# Substitutions in an antibody Fv against a Chroococcidiopsis mobilization protein

The binder covers a mostly helical surface of a mobilization protein from Chroococcidiopsis, where charged side chains lie among leucines and aromatic rings. All structures and outcomes described here are model predictions, and none comes from experiment.

Target sequence, possibly a single domain: MKIEKQKKNNRVTVRFNDRDYTEVKKKAKKSNTTVAEYIERSALRRELPTPPTINQVLVYQNLGKARELTFTIRNTCKLYGDRTVPTTEIMSLLEAMENHIQAAGMEAYGLGKIRTNIETATKNKEEVA

Starting Fv: VH: EVQLVESGGGLVQPKGSLKLSCAASGFTFSDDAMNWVRQAPGKGLEWVARIYDKDDDYVTYYADSVKDRFTISRDDSQSMLYLQMNNLKTEDTAMYYCVRGYFDYWGQGTSVTVSS VL: DIQMTQSPASLSASVGETVTITCRASGNVYKQVAWFQQKQGKSPQLLVYNANKLADGVPSRFSGSGSGTQYSLKINSLQPEDFGSYYCQHNLSSPHTFGGGTKLEIK

A model of the two together, with the target as the first chain:
Amino acid sequence: MKIEKQKKNNRVTVRFNDRDYTEVKKKAKKSNTTVAEYIERSALRRELPTPPTINQVLVYQNLGKARELTFTIRNTCKLYGDRTVPTTEIMSLLEAMENHIQAAGMEAYGLGKIRTNIETATKNKEEVA
Amino acid sequence: EVQLVESGGGLVQPKGSLKLSCAASGFTFSDDAMNWVRQAPGKGLEWVARIYDKDDDYVTYYADSVKDRFTISRDDSQSMLYLQMNNLKTEDTAMYYCVRGYFDYWGQGTSVTVSS
Amino acid sequence: DIQMTQSPASLSASVGETVTITCRASGNVYKQVAWFQQKQGKSPQLLVYNANKLADGVPSRFSGSGSGTQYSLKINSLQPEDFGSYYCQHNLSSPHTFGGGTKLEIK
């Protein structure tokens, strides 16, 4: 079975400042390639990270709030020392934590509430096809 | 007796840097979260930053107004709290208080003035 | 982030009167609310923590109450030494935001 060599039918123009271009030329020479070939090979070997979606941001934020509530509970216990900690205080903090964990779970499944005035609701681009 | 004594305040130009210190005594410093709170002249209180103790992995939090410019840190062996302030703005002019994590004890404050 | 809206911004009252300062949180703070007194030229001092617990050494004429998003500080039988500024704060999680303050003048 033979693998056909694909034609290069697409052209892209990239501009560098003088300092950066000198560095790219040096790297291409070290690799014994043209500048164009060096750029092409480097781009194909590297994936750029995508920005997180708004749902992923909200998952992270809610889990962070829940984590800090564990600190609040621990520090409440430390504040009382040998004294009895009121059960209602601990139960209230556990409720707050549960609400943040539930909100994170809802965002992870795409069940979060409709968000108005959120300018970044689509900042993580979805593919058009 | 719990004591919190701030130092390191002064006059600094915009975009300058300053490091505040707080010496703690009279309690087990390493068991407590610590805060910085500031008050601009004639204004109200503004929480600036918090650092948790070792049990909570020394996690830090910052007010949005100082995030990426200020760094809270602690040295439990010396019972010291620090605030490194970079890229200072005139809006950072305030009395800075060292505050224990339960907000039950406050230092007397150290004054920072950011002026050209 | 949770904002604390404090009212009134200023208040005048006579010795012996009862006054109430209120604080509204923009979201449920689960009674994680503290109240502070600041006398002119001095550091703030804790009066109330966890909405309704008096700090050590605070006179019983001070009391805190509230739940959810609505909290109050009450000062019964106002004394001359009670003048100054009062602040609420939530401590549920960071940021630990303060209310805008209430200046209490005794007349």

Numbering is sequential along each chain. Binder residues are marked VH or VL, and unmarked residues belong to the target. Initially, VH sets aspartates against Arg67, Arg74 and Lys78 and aromatic rings against Glu68, Phe71 and Leu79, while VL reaches from Lys65 to Asn99. Each mutant is built on and compared with the parent sequence, meaning the best design so far.

## VH D55W

Under VH D55W, predicted affinity for the target goes down. In CDR-H2, VH Asp55 forms a salt bridge with Lys78, whereas tryptophan finds no stable partner. VH Asp32 picks up a bridge to that lysine, but packing against Phe71, Arg74 and Leu79 is lost elsewhere, suggesting that the bulky, neutral ring fits poorly.

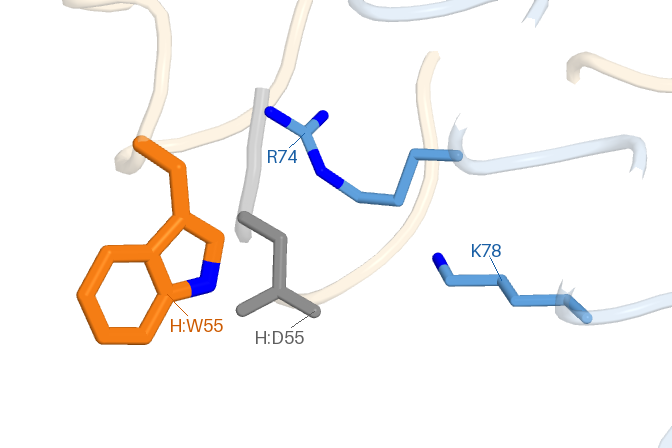
VH D55W near Arg74 and Lys78, with the old side chain gray, the new one orange and target residues blue. The close-ups each come from a single predicted structure, whose polar contacts are dashed; the description keeps to bonds found in a majority of the models.

## VL Y30E+S94D

The predicted effect of VL Y30E+S94D on affinity is strongly detrimental. In the parent sequence, VL Tyr30 of CDR-L1 rests against Glu95 and Ala96 and hydrogen-bonds to Asn99, while VL Ser94 of CDR-L3 hydrogen-bonds to Lys65 and Glu68. The mutant cannot be placed reliably. Both substitutions put acids where target glutamates lie close, so repulsion is a plausible cause.

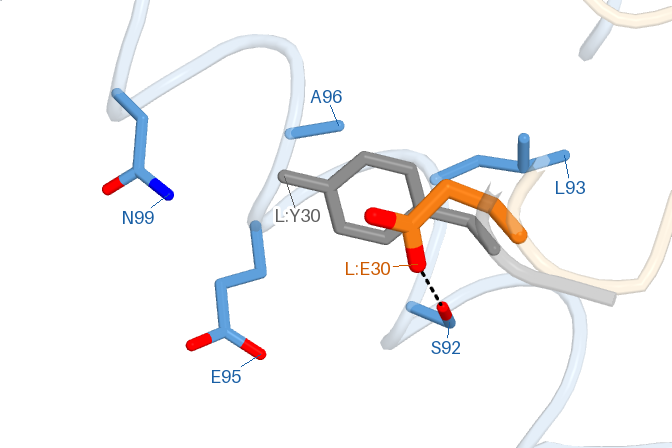
VL Y30E with Ser92, Leu93, Glu95, Ala96 and Asn99.

## VH Y52F+Y102D

Swap in VH Y52F+Y102D and the Fv is predicted to bind far more weakly. VH Tyr52 of CDR-H2 lies against Glu68 and Phe71 and hydrogen-bonds to the glutamate, and VH Tyr102 of CDR-H3 covers Asn75 and Leu79. No dependable pose emerges. Removing a hydroxyl and placing a charge beside a leucine could each be costly.

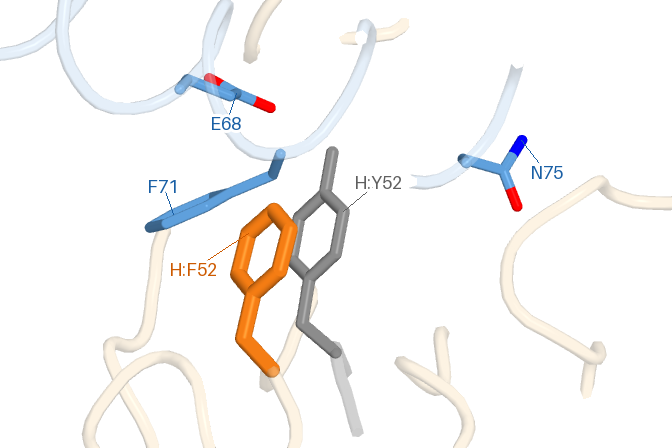
VH Y52F with Glu68, Phe71 and Asn75.

## VH D57N+V59L

In the VH D57N+V59L variant, the modelled interaction is weakened. VH Asn57 only grazes Arg67, with which the aspartate forms a salt bridge. VH Leu59 keeps the valine's contact with Phe71 and also reaches Arg67, while VL Asn50 loses its packing against Glu89. The larger side chain apparently does not compensate for the missing charge pair in CDR-H2.

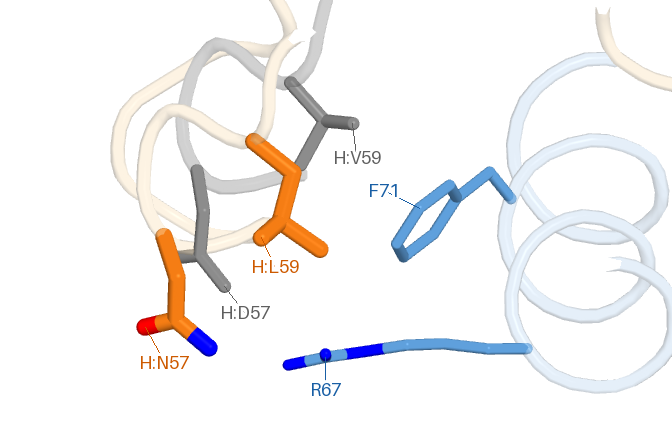
VH D57N+V59L with Arg67 and Phe71.

## VH Y52I + VL Y30V

The predicted change in binding for VH Y52I + VL Y30V is a decrease. VH Ile52 retains Phe71 but loses Glu68, and VL Val30 touches Ser92 instead of Glu95, Ala96 and Asn99. VH Arg50 gains a salt bridge to Glu68, but VH Asp55 loses its bridge to Lys78. Short aliphatic side chains probably cannot match the reach and hydrogen bonding of these tyrosines.

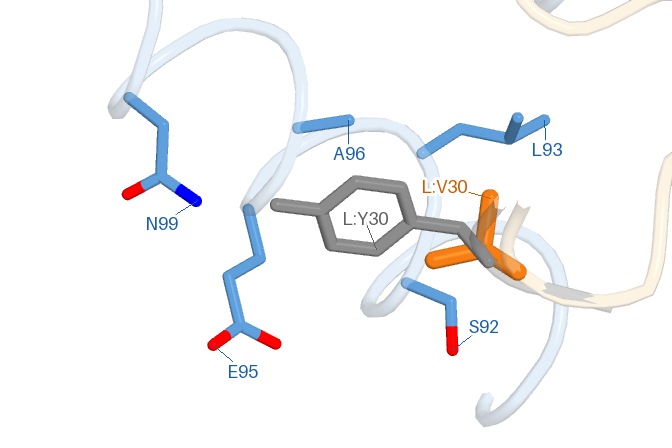
VL Y30V with Ser92, Leu93, Glu95, Ala96 and Asn99.

## VH D55Y

Under VH D55Y, computed affinity falls. The tyrosine gives up the salt bridge to Lys78 and merely brushes Arg74, and VH Asp56 loses its packing against that arginine. As with tryptophan, a ring seems a poor substitute for a carboxylate beside these basic residues.

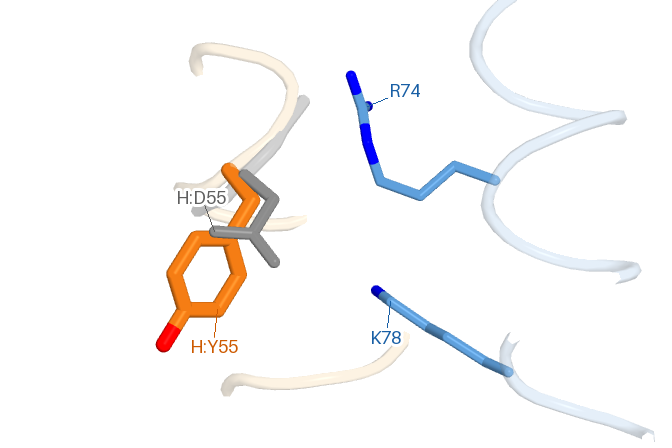
VH D55Y with Arg74 and Lys78.

## VH D55F + VL N50D

The expected effect of VH D55F + VL N50D on affinity is detrimental. VH Phe55 leans on Arg74 but sacrifices the bridge to Lys78. In CDR-L2, VL Asn50 hydrogen-bonds to Glu89, whereas the aspartate bonds to Tyr80 and brings a like charge near Glu89. New VL hydrogen bonds to Arg83 and Glu89 appear, but VH Tyr52 loses its bond to Glu68. Either substitution could account for the decline.

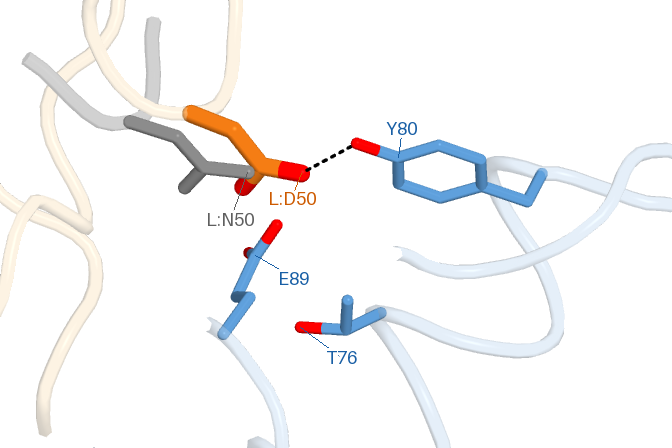
VL N50D with Thr76, Tyr80 and Glu89.

## VH Y58G + VL Q32M

Swap in VH Y58G + VL Q32M and the Fv becomes a stronger predicted binder, making this the new parent sequence. VH position 58 in CDR-H2 has no lasting target contact before or after. In CDR-L1, VL Met32 meets Leu93 as the glutamine does, and its nonpolar side chain may suit the leucine better. VL Lys53 gains contact with Tyr80, while VL Asn50 loses packing against Glu89. The contacts do not reveal which substitution is responsible.

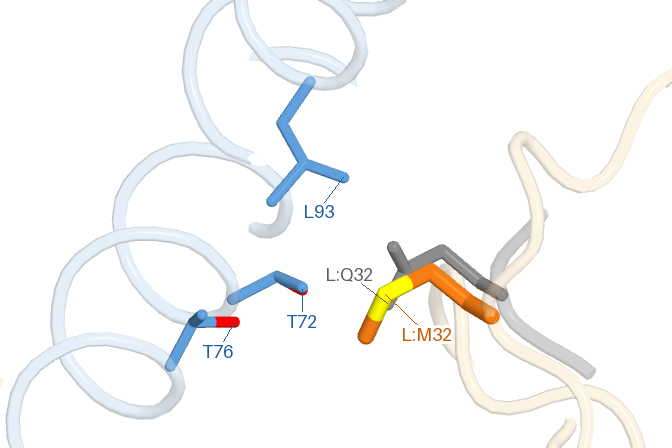
VL Q32M with Thr72, Thr76 and Leu93.

## VH R50H+Y52L

In the VH R50H+Y52L variant, the predicted interaction is greatly weakened. In the parent sequence, VH Arg50 only skirts Glu68, while VH Tyr52 engages both Glu68 and Phe71. The mutant has no trustworthy pose. Removing a positive charge and a hydrogen-bonding ring together may leave Glu68 poorly complemented.

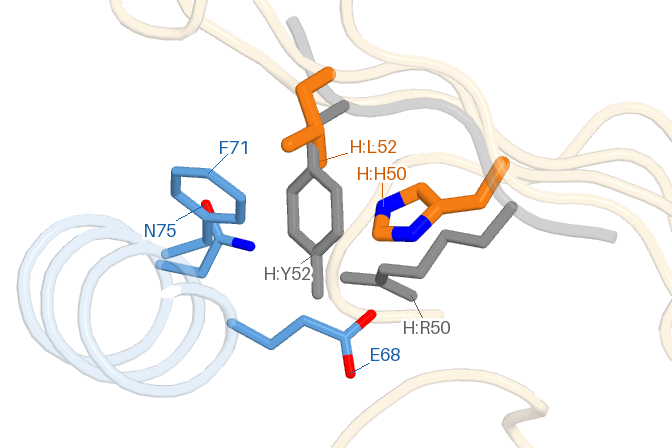
VH R50H+Y52L with Glu68, Phe71 and Asn75.

## VL S93I

For VL S93I, the predicted change in binding is an increase, and the substitution joins the parent sequence. VL Ser93 in CDR-L3 contacts Glu68, whereas isoleucine also reaches Lys65 and Leu69. It probably buries the leucine and the aliphatic stems of its charged neighbours. Elsewhere, VL Asn50 regains packing against Glu89, VL Lys53 leaves Tyr80, and VL Asp1 comes near the like-charged Glu126.

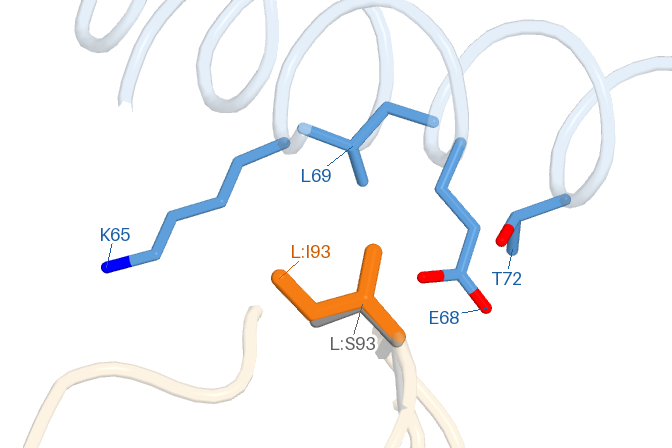
VL S93I with Lys65, Glu68, Leu69 and Thr72, the old binder superposed on the new pose.

## VH V59N + VL N91P

Under VH V59N + VL N91P, predicted affinity drops sharply. VH Asn59 stays against Phe71 and adds a hydrogen bond to Arg67. VL Pro91 loses the asparagine's marginal contact with Thr72, and framework VL Tyr49 parts from Leu79. These changes hardly explain so large a loss, though proline may distort CDR-L3.

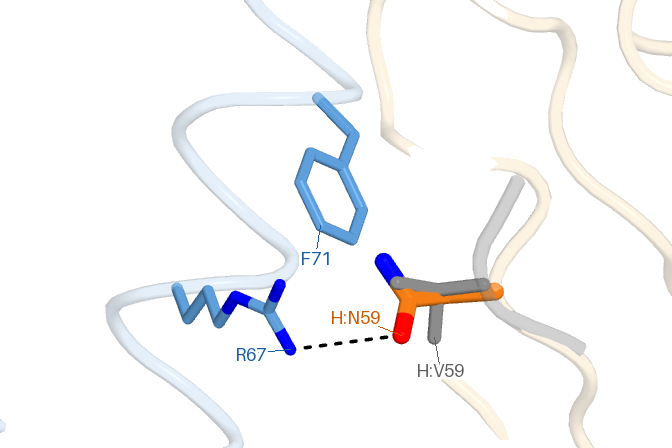
VH V59N with Arg67 and Phe71.

## VH Y52R+Y102F

The computed effect of VH Y52R+Y102F on affinity is severely detrimental. VH Phe102 preserves the tyrosine's contacts with Asn75, Lys78 and Leu79. VH Arg52 keeps Phe71 but abandons Glu68 and bonds to Asn75, while VH Asp56 loses its bond to Asn75 and VH Asp55 its bridge to Lys78. Disruption of CDR-H2 seems the likelier cause, although neither substitution is tested alone.

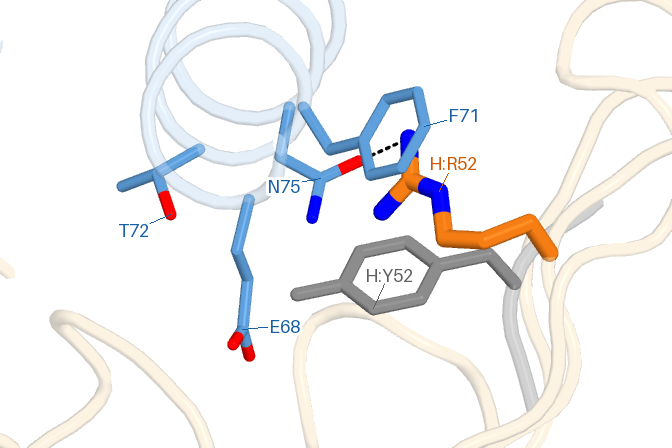
VH Y52R with Glu68, Phe71, Thr72 and Asn75.

## VL Y30S+L92G

Swap in VL Y30S+L92G and the Fv ends up a weaker predicted binder. VL Ser30 contacts Ser92 and Leu93 in place of Glu95, Ala96 and Asn99. In CDR-L3, VL Gly92 keeps the backbone hydrogen bond to Thr72 but lacks the leucine's contact with Leu69. Polar contacts to Gly64 and Lys65 appear, while others to Lys78 and Glu89 disappear. The smaller residues probably leave nonpolar surface uncovered.

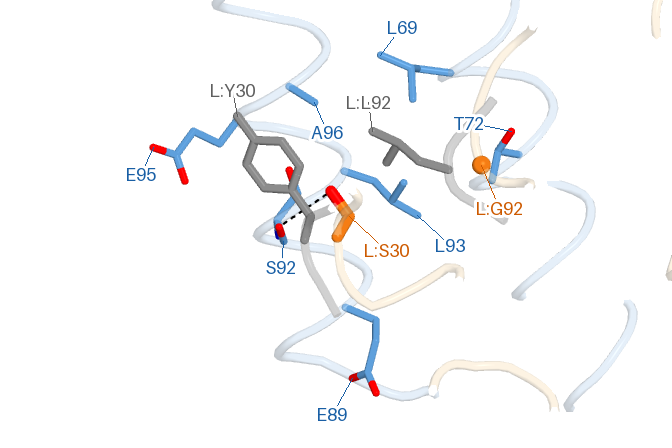
VL Y30S+L92G with Leu69, Thr72, Glu89, Ser92, Leu93, Glu95 and Ala96.

## VH D31Y + VL N91T

In the VH D31Y + VL N91T variant, the modelled interaction is strengthened, and both substitutions are kept. In CDR-H1, VH Tyr31 preserves the aspartate's backbone hydrogen bond to Lys78 and adds packing against the lysine. VL Thr91, like asparagine, scarcely reaches Thr72, and VL Asp1 no longer lies near Glu126. The ring may help because it replaces an aspartate that forms no salt bridge, but its contribution is not isolated.

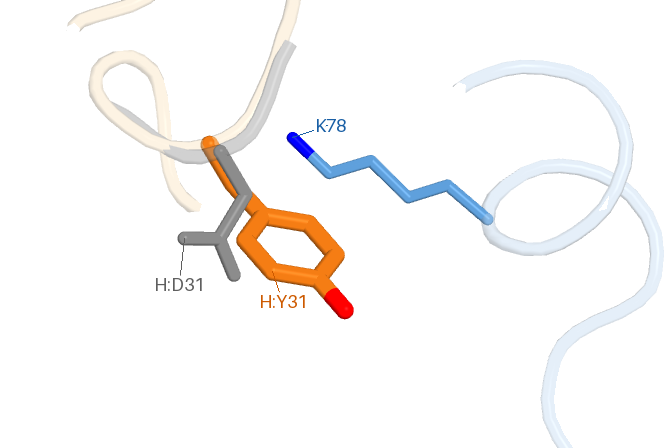
VH D31Y with Lys78.

## What the target wants from a binder

The best design carries VH D31Y+Y58G and VL Q32M+N91T+S93I. It has a confidently modelled interface and is predicted to bind far better than the starting Fv.

Final Fv: VH: EVQLVESGGGLVQPKGSLKLSCAASGFTFSYDAMNWVRQAPGKGLEWVARIYDKDDDGVTYYADSVKDRFTISRDDSQSMLYLQMNNLKTEDTAMYYCVRGYFDYWGQGTSVTVSS VL: DIQMTQSPASLSASVGETVTITCRASGNVYKMVAWFQQKQGKSPQLLVYNANKLADGVPSRFSGSGSGTQYSLKINSLQPEDFGSYYCQHTLISPHTFGGGTKLEIK

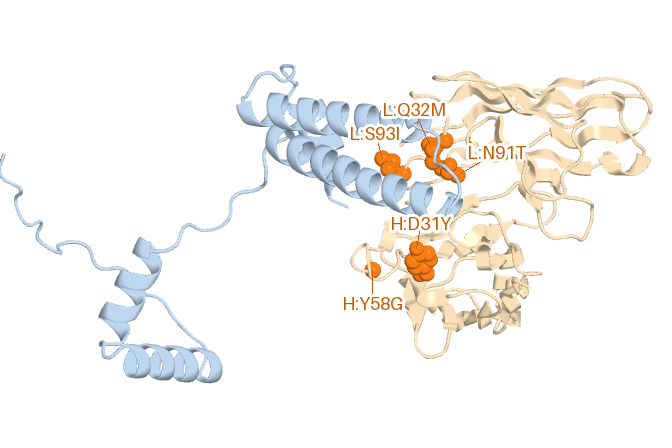
The final complex, with the target pale blue, the binder pale orange and side chains that differ from the start as orange spheres.

The predictions favor an acidic CDR-H2, with VH Asp53 and Asp55 facing Lys78, VH Asp56 facing Arg74, and VH Asp57 facing Arg67. They also favor tyrosine at VH 52, against Glu68 and Phe71, and at VL 30, against Glu95, Ala96 and Asn99, although both are only ever replaced alongside another substitution. VH Tyr102 supplies a ring over Leu79, and VL Ser94 and Asn50 provide neutral hydrogen-bonding partners for Glu68 and Glu89.

Added nonpolar bulk is favored where existing polar bonds survive. The clearest case is VL Ile93, which joins VL Leu92 over Leu69, while VL Met32 and VH Tyr31 have support only from paired substitutions. The predictions argue against aromatic residues at VH 55 and, less directly, against new acids near the target's glutamates or Leu79, neutralizing VH Asp57, shrinking VL Tyr30 or Leu92, and placing proline at VL 91.